Client: This site poses a mixed chemical problem. Greasy helix residues sit beside acidic and polar ones, with strand residues close by, so a binder has to cover the grease without stranding the polar groups. The target is a stress-response A/B barrel domain-containing protein from Mycobacteriaceae, and the binder is a nanobody. Both are numbered sequentially along the chains given here.

Target sequence: MPFTHIVMFKWKDESFAGQPVADALQAVVATVDGVQSYVCGPDINFSPGSVDFAVVGTFDDRDSFVAYRDHPEHQRIINEMIVPNLDTRTVAQLES

Starting nanobody: QVQLQESGGGSVQAGGSLTLSCAASGYTDDDYIMGWFRQAPGKENEGVAAIVFYIGFTTYADSVKGRFTISRDNAKDTVYLRMNSLKPEDTAIYYCASKDLRNYFTVKFDYWGQGTQVTVSS

The predicted pose of the binder on its target:
């Protein structure tokens, strides 16, 4: 069943540039099978209560999501680009 | 306006090496991802490698990691895929493709080359 992963970040420093994170994530997604859709990037700060960065990805199934999650370059993005700058992480995951 | 043309395909024995080239024209900046994809007969297209130029980020499919290398020349008009330790399962048509970094709404690449055949015999 399709697996939708949603995650939102707030950065420690609001001036942190999230665009390189988004661009690296898009490149990783290009080399992973089973991705139906994937949108990510800096929030546009349109509404009160906005976060700093969001990811919405839909995968063919849980195994496809796990392959993405555990991809070595995805883990490097997390460890080297996200975690050092991260204040909060909020996750939602849905199956349809 | 954007045009991509692959070259360097051919036939090699298993264990051999090939380097594919993708001549890229029509770009006004470096705000794009360049990737290599392949399609074997009867199989779906798969992403093999990708590069984000301005951060120097490269990534590879698990099936080719450690064997293939994506790079760009100093003149910034050619992207390479160096393929070492080739296996019969690497036989496919290889395409270079690019995606505008400003297009957040899809995982699909915007521009595609015509493809170049790679054949690896046992």
């Amino acid at each position: 069943m399709p697996f939708t992963h949603i995650v939102m970040f707030k950065w420690k420093d609001e001036s942190f540039a999230g665009q390189p994170v988004a661009d690296a994530l898009q490149a990783v997604v290009a080399t992973v099978d089973g991705v139906q859709s994937y949108v990510c990037g800096p929030d546009i700060n349109f509404s009160p209560g906005s976060v700093d960065f969001a990811v919405v990805g839909t995968f063919d199934d849980r195994d496809s999501f796990v392959a993405y999650r555990d991809h070595p370059e995805h883990q490097r993005i997390i460890n080297e680009m996200i975690v050092p700058n991260l204040d909060t992480r909020t996750v939602a995951q849905l199956e349809s | 306006q954007v045009q991509l043309q692959e070259s360097g395909g051919g036939s090699v024995q298993a264990g051999g090496s090939l380097t594919l080239s993708c001549a890229a024209s029509g770009y006004t900046d470096d705000d794009y991802i360049m990737g290599w994809f392949r399609q074997a007969p009867g199989k779906e297209n798969e992403g093999v490698a990708a590069i984000v130029f301005y951060i120097g980020f490269t990534t590879y499919a698990d099936s080719v990691k450690g064997r293939f290398t994506i790079s760009r020349d100093n003149a910034k008009d050619t992207v390479y895929l160096r393929m070492n330790s080739l296996k019969p399962e690497d036989t496919a048509i290889y395409y270079c493709a690019s995606k505008d970094l400003r297009n957040y709404f899809t995982v699909k690449f915007d521009y595609w080359g015509q493809g170049t055949q790679v054949t690896v015999s046992s």

Consultant: One caution first: the structures and the changes in binding are a computer model's predictions, and nobody has observed them at the bench. The starting nanobody is the first reference, and each edit is judged against the best design so far.

Client: The first round is T59H, in CDR2. T59 packs against the target's A27, V28 and E73 and hydrogen-bonds to its T31. Would you expect the edit to loosen the binder's hold on the target?

Consultant: Yes, the model predicts a far looser hold, so the reference stays. It finds no reliable placement for H59, so there are no new contacts to read. The likely problem is bulk, since a ring replaces a very small side chain.

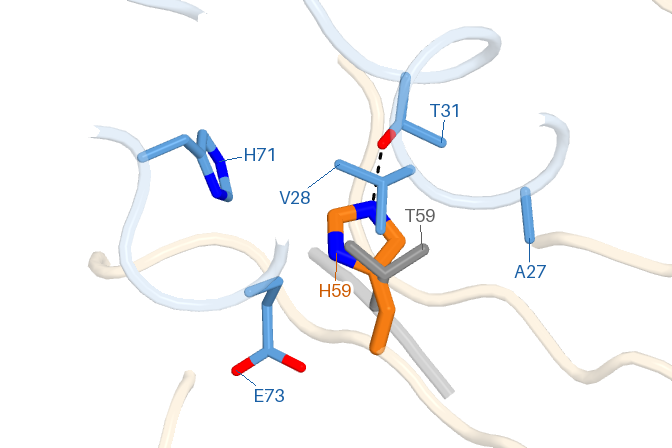
Close-up of T59H, with the old side chain in gray, the new one in orange and the target's A27, V28, T31, H71 and E73 in blue. Here and below, any dashes link polar atoms that lie close in one sampled model; the description keeps to bonds found in a majority of the models.

Client: Next is K99L, in CDR3. K99 only grazes the target's Q26. Would you keep the variant or drop it?

Consultant: Drop it; predicted binding is far worse. L99 gets no trustworthy pose either, so the contacts can't explain the size of the loss. One inference is that a greasy side chain suits polar Q26 less well than a charged one.

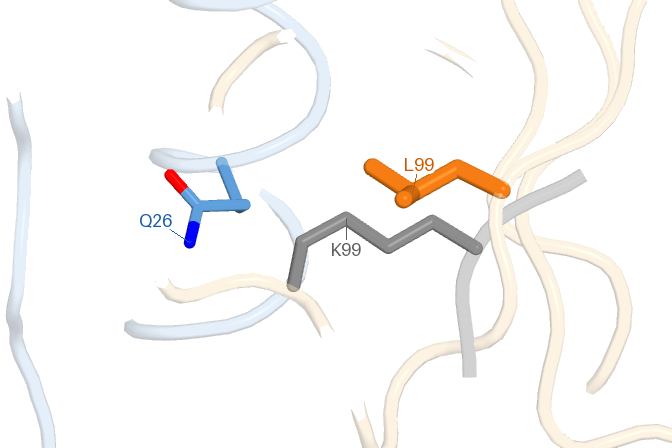
Close-up of K99L beside the target's Q26.

Client: Back to CDR2 with T59Q. The old residue is the same T59, touching A27, V28, E73 and T31. Is this edit likely to strengthen binding?

Consultant: No, it probably weakens it a great deal, and the reference is unchanged. Q59 has no dependable placement. Q is polar, as T is, but longer, so size is again a reasonable suspect.

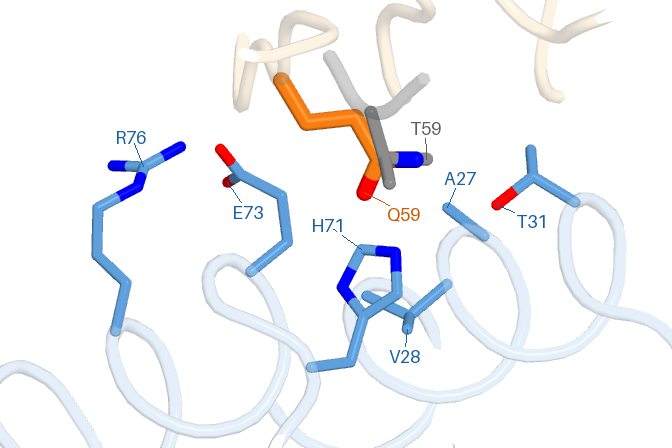
Close-up of T59Q with the target's A27, V28, T31, H71, E73 and R76.

Client: I33L is in CDR1, where I33 packs against the target's Q26 and A27. Before I put it on the order sheet, tell me: does it hurt binding?

Consultant: No, it is predicted to help, and I33L joins the reference. L33 touches the same two residues, while the binder's K99 now hydrogen-bonds to Q26. L and I are equally greasy and equal in size, so the gain may come from a better fit of shape, or from that new bond.

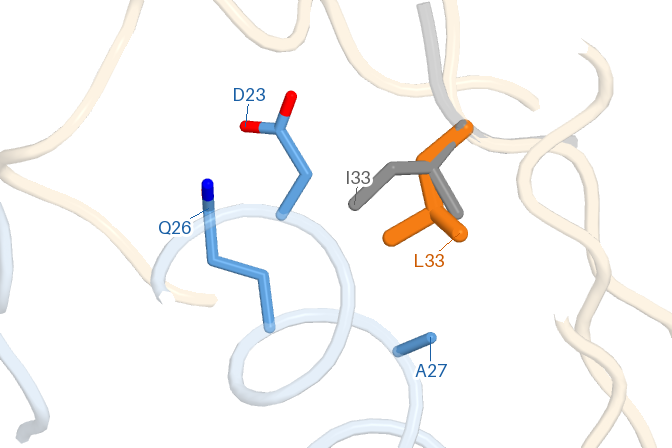
Close-up of I33L with the target's D23, Q26 and A27.

Client: V52T, in CDR2, replaces a residue that packs against the target's D23. Would you expect it to loosen the hold?

Consultant: Yes, and by a large margin in the model, so V52 stays. No confident position emerges for T52. The two side chains are close in size, which makes the added polarity the likelier culprit, though no contacts are available to confirm it.

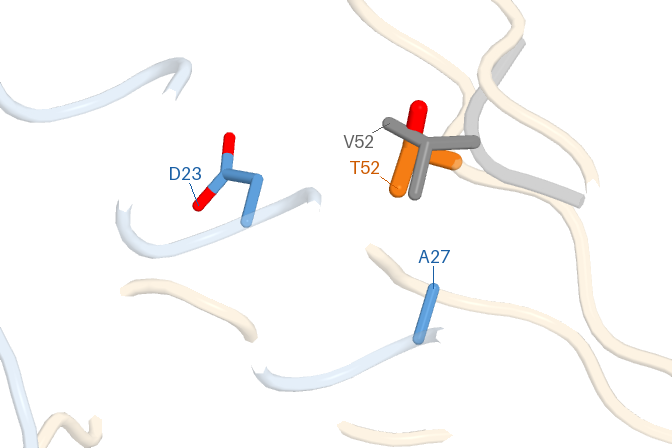
Close-up of V52T with the target's D23 and A27.

Client: Y54N is also in CDR2. Y54 lies against the target's P20 and D23 and hydrogen-bonds to D23. Keep it or drop it?

Consultant: Drop it; binding is predicted to suffer. N54 makes only faint contact with D23, and two neighbors lose their packing as well: I55 on A24 and F105 on V39. N is probably too small to replace the broad aromatic ring.

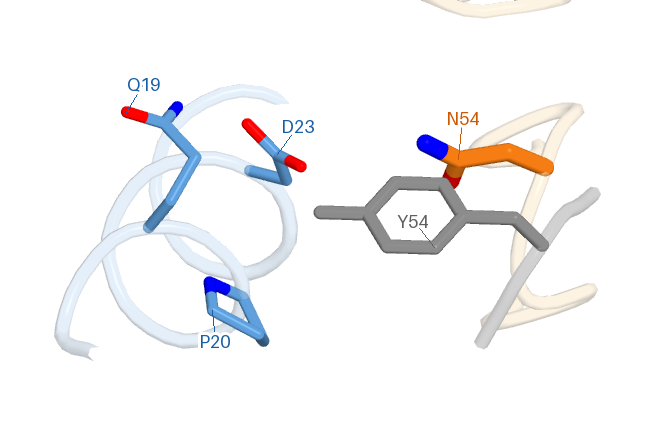
Close-up of Y54N with the target's Q19, P20 and D23.

Client: This round returns to T59, with its packing on A27, V28 and E73 and its bond to T31. The edit is T59I. Is it likely to strengthen binding?

Consultant: No, the prediction is weaker binding, so T59 remains. I59 still packs on A27, V28 and E73, and on T31 too, but it has no hydroxyl and the hydrogen bond to T31 is gone. That missing bond is a plausible cause. Nearby, A50 and I55 lose their packing on A27 and A24, while F57 picks up R76 and M81.

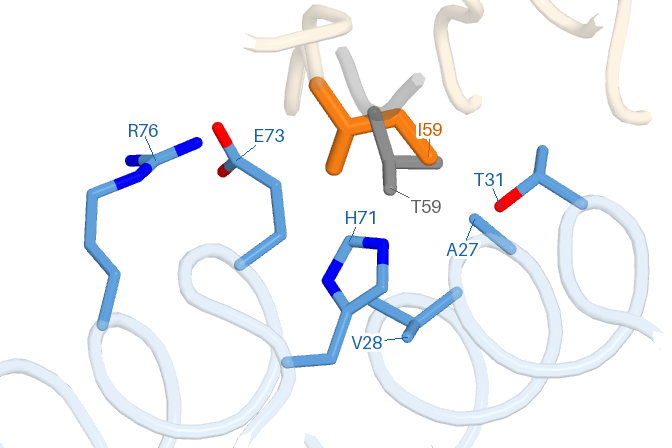
Close-up of T59I with the target's A27, V28, T31, H71, E73 and R76.

Client: F109W is in CDR3, and F109 packs against the target's A30. Before it goes on the order sheet: does it hurt binding?

Consultant: Yes, binding is expected to suffer, and the reference keeps F109. W109 still reaches A30, but I55 loses A24 and K99 loses its hydrogen bond to Q26. The larger ring system may be disturbing its neighbors.

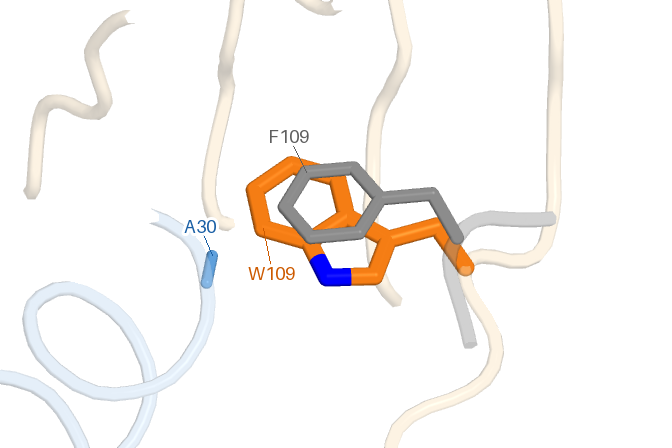
Close-up of F109W beside the target's A30.

Client: Another aromatic swap is F57W, in CDR2. F57 packs against the target's A24, A27, V28, E73 and I77. Would this edit loosen the hold?

Consultant: Yes, far looser by the model's reckoning, so F57 stays. W57 keeps A24 and I77 and adds R76 and M81, but gives up A27, V28 and E73. I55's packing on A24 and K99's bond to Q26 go too. W is probably too large to sit where F does.

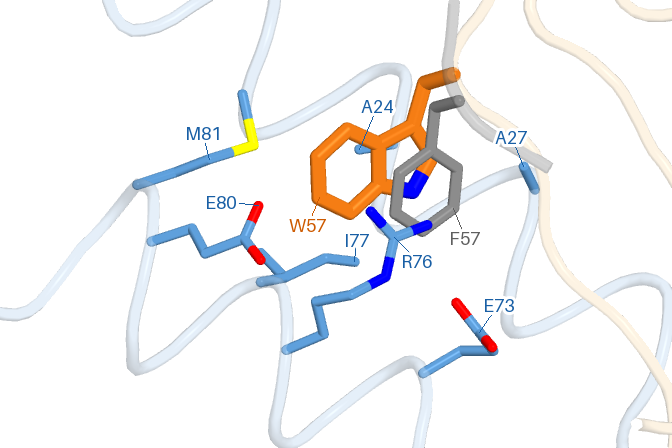
Close-up of F57W with the target's A24, A27, E73, R76, I77, E80 and M81.

Client: V107I is in CDR3, where V107 packs on the target's S37 and Y38. Keep it or drop it?

Consultant: Keep it; predicted binding improves, and the reference now carries I33L/V107I. I107 holds on to Y38 and trades S37 for V35. The slightly larger greasy side chain likely gains from meeting a greasy residue instead of a polar one.

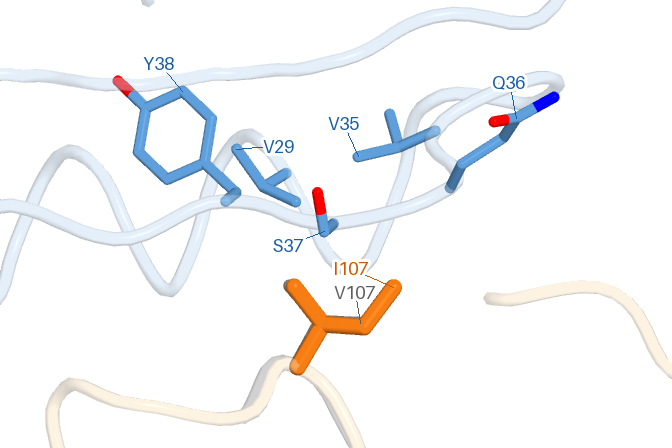
Close-up of V107I with the target's V29, V35, Q36, S37 and Y38.

Client: I55L, in CDR2, changes a residue that packs against the target's A24. Is it likely to strengthen binding?

Consultant: Probably neutral, so the reference is unchanged. L55 leans on P20 instead of A24. One small greasy contact replaces another, which fits a flat prediction.

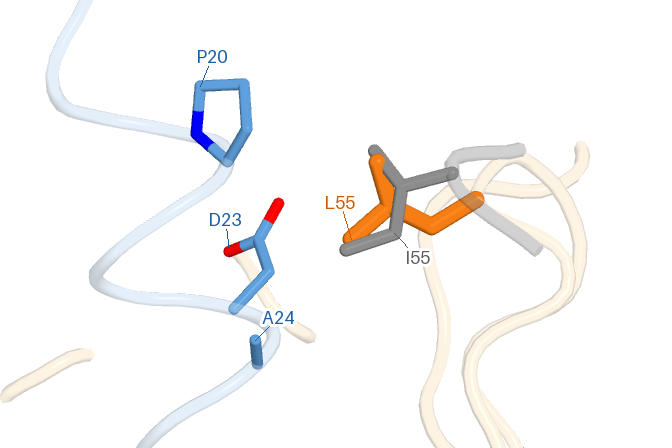
Close-up of I55L with the target's P20, D23 and A24.

Client: T59 is up again, still packed on A27, V28 and E73 and bonded to T31. The edit is T59N. Does it hurt binding?

Consultant: Yes, the model has binding suffering badly, and T59 stays. N59 keeps the hydrogen bond to T31 and the packing on V28 and E73, but loses A27. The backbone hydrogen bond from Y60 to H71 disappears as well. N has no methyl group to offer the greasy A27, which may be part of the cost.

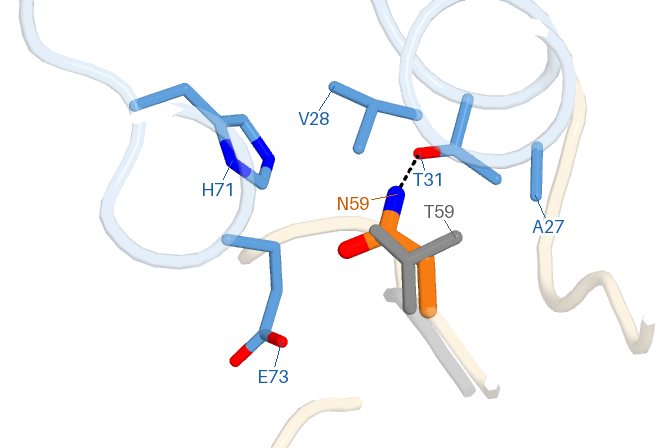
Close-up of T59N with the target's A27, V28, T31, H71 and E73.

Client: Y54I revisits the tyrosine that packs on P20 and D23 and hydrogen-bonds to D23. Would you expect a looser hold?

Consultant: Yes, looser in the prediction, so Y54 stays. I54 finds no lasting contact with the target, and I55 loses A24. A purely greasy side chain can't hydrogen-bond to D23, which probably matters here.

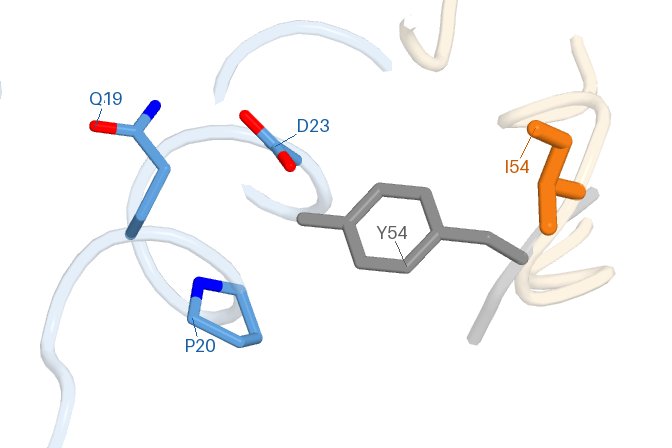
Close-up of Y54I with the target's Q19, P20 and D23.

Client: Y104I is in CDR3. Y104 hydrogen-bonds to the target's Q19. Keep the variant or drop it?

Consultant: Keep it; binding is predicted to improve, and the reference becomes I33L/V107I/Y104I. I104 gives up the bond to Q19 and packs on V39. Greasy against greasy seems to be worth more here than that one polar link.

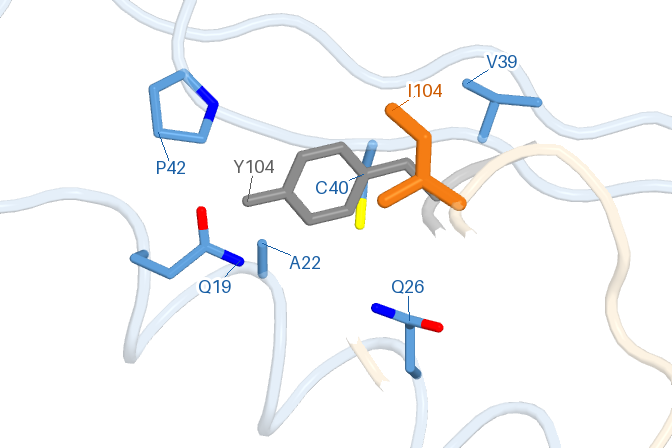
Close-up of Y104I with the target's Q19, A22, Q26, V39, C40 and P42.

Client: F109G goes back to the CDR3 phenylalanine on A30. Is it likely to strengthen binding?

Consultant: No, it probably weakens it severely, so F109 stays. G109 has no side chain with which to cover A30, and no steady contact remains. The hydrogen bonds from T59 to T31 and from K99 to Q26 are lost too.

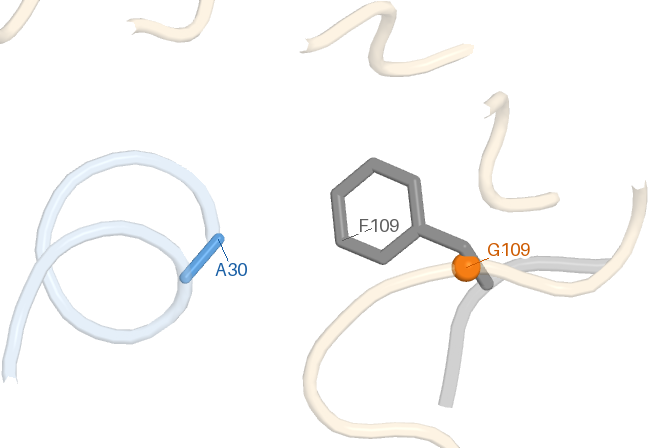
Close-up of F109G beside the target's A30.

Client: L101Y is in CDR3. L101 packs on the target's D23 and Q26, and its backbone hydrogen-bonds to Q26. Does the edit hurt binding?

Consultant: Yes, predicted binding drops sharply, and L101 is retained. Y101 just brushes D23, and its links to Q26 are gone, as is K99's bond to that residue. The bulkier ring probably doesn't fit where L does.

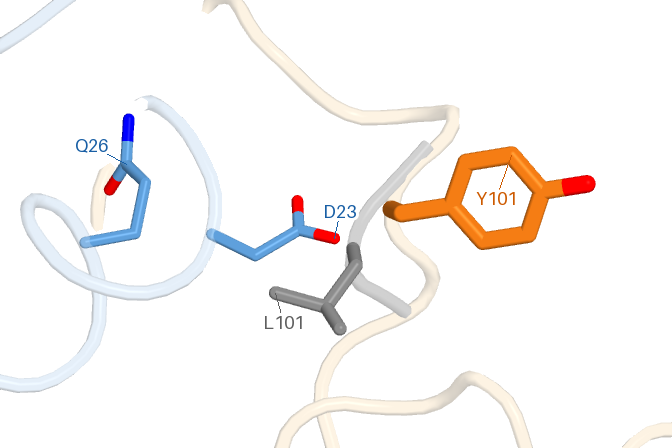
Close-up of L101Y with the target's D23 and Q26.

Client: I55W returns to CDR2. In the current reference, I55 packs on both P20 and A24. Would the larger ring loosen the hold?

Consultant: No, the predicted hold is essentially unchanged, and the reference stands. W55 keeps P20 and swaps A24 for M81, while L101 loses its packing on Q26 and I104 its packing on V39. Gains and losses may simply cancel.

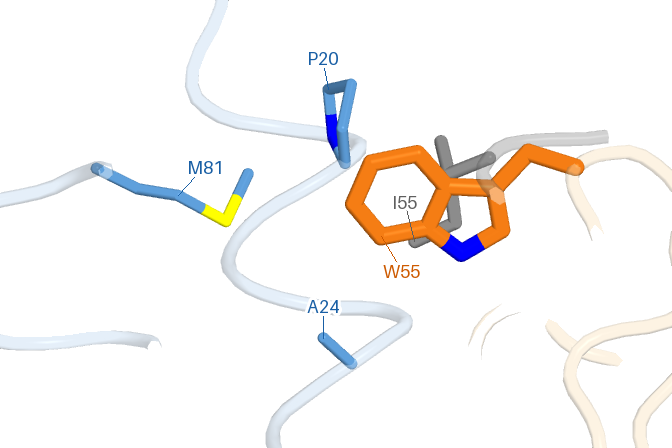
Close-up of I55W with the target's P20, A24 and M81.

Client: T58M sits next to T59 in CDR2, and T58 has only a glancing contact with the target's E73. Keep it or drop it?

Consultant: Either way; binding isn't predicted to shift, so the reference is left alone. M58 meets E73 just as lightly. A side chain with so little contact has little to change.

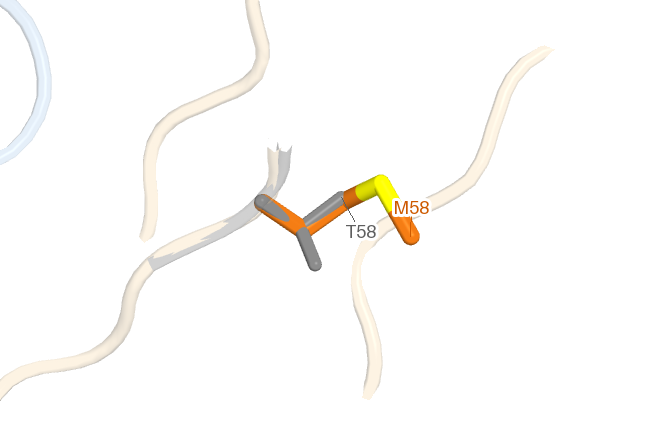
Close-up of T58M, with no target residue near enough to be drawn.

Client: K99L comes back on the new background, where K99 hydrogen-bonds to Q26. Is it likely to strengthen binding now?

Consultant: No, it probably weakens it greatly, and K99 stays. L99 holds no steady contact, and L101 loses both its packing on Q26 and its backbone bond there. L can't form the hydrogen bond that K99 makes, a likely part of the loss.

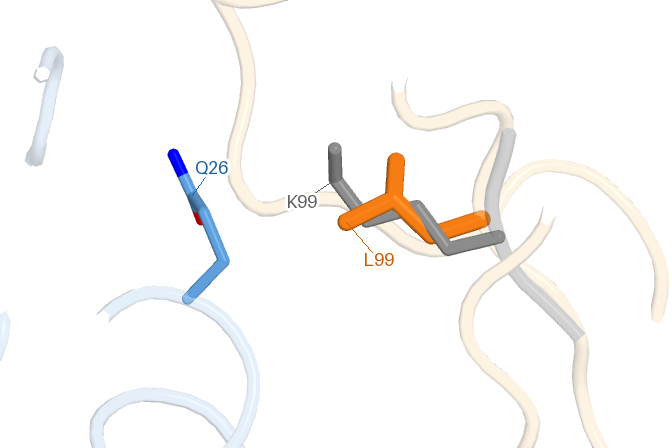
Close-up of K99L beside the target's Q26.

Client: Which design finishes best?

Consultant: The one carrying I33L/V107I/Y104I, which is predicted to bind far better than the starting nanobody.

Final nanobody: QVQLQESGGGSVQAGGSLTLSCAASGYTDDDYLMGWFRQAPGKENEGVAAIVFYIGFTTYADSVKGRFTISRDNAKDTVYLRMNSLKPEDTAIYYCASKDLRNIFTIKFDYWGQGTQVTVSS

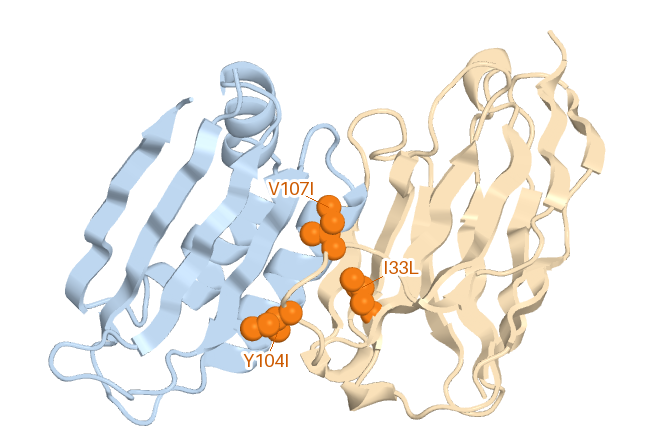
The whole final complex, with the target in pale blue, the binder in pale orange and the side chains that differ from the start as orange spheres.

Client: So what does this target want from a binder?

Consultant: The predictions favor a close greasy fit, pinned by a few polar contacts. On the binder, position 59 wants T: small enough to fit, with a methyl for A27 and a hydroxyl for T31. H, Q, I and N all do worse. Position 57 favors F over W, and 109 favors F over both W and G, so fill those spots without overfilling them.

Position 54 wants Y, which both packs on D23 and bonds to it; N and I fall short. Position 99 wants K near Q26, since L fails on two backgrounds. Position 101 prefers L to Y, and 52 prefers V to T, though the reason at 52 is less certain.

Branched or greasy side chains pay off at 33, 104 and 107, where L, I and I are the better choices, the last two lying against V39 and against V35 and Y38. Positions 55 and 58 tolerate the changes tried, so they offer freedom more than gain. Above all, avoid oversized rings in the snug spots, and avoid giving up the polar contacts to D23, Q26 and T31. All of this is still a model's view, and whether any of these designs really binds is unknown.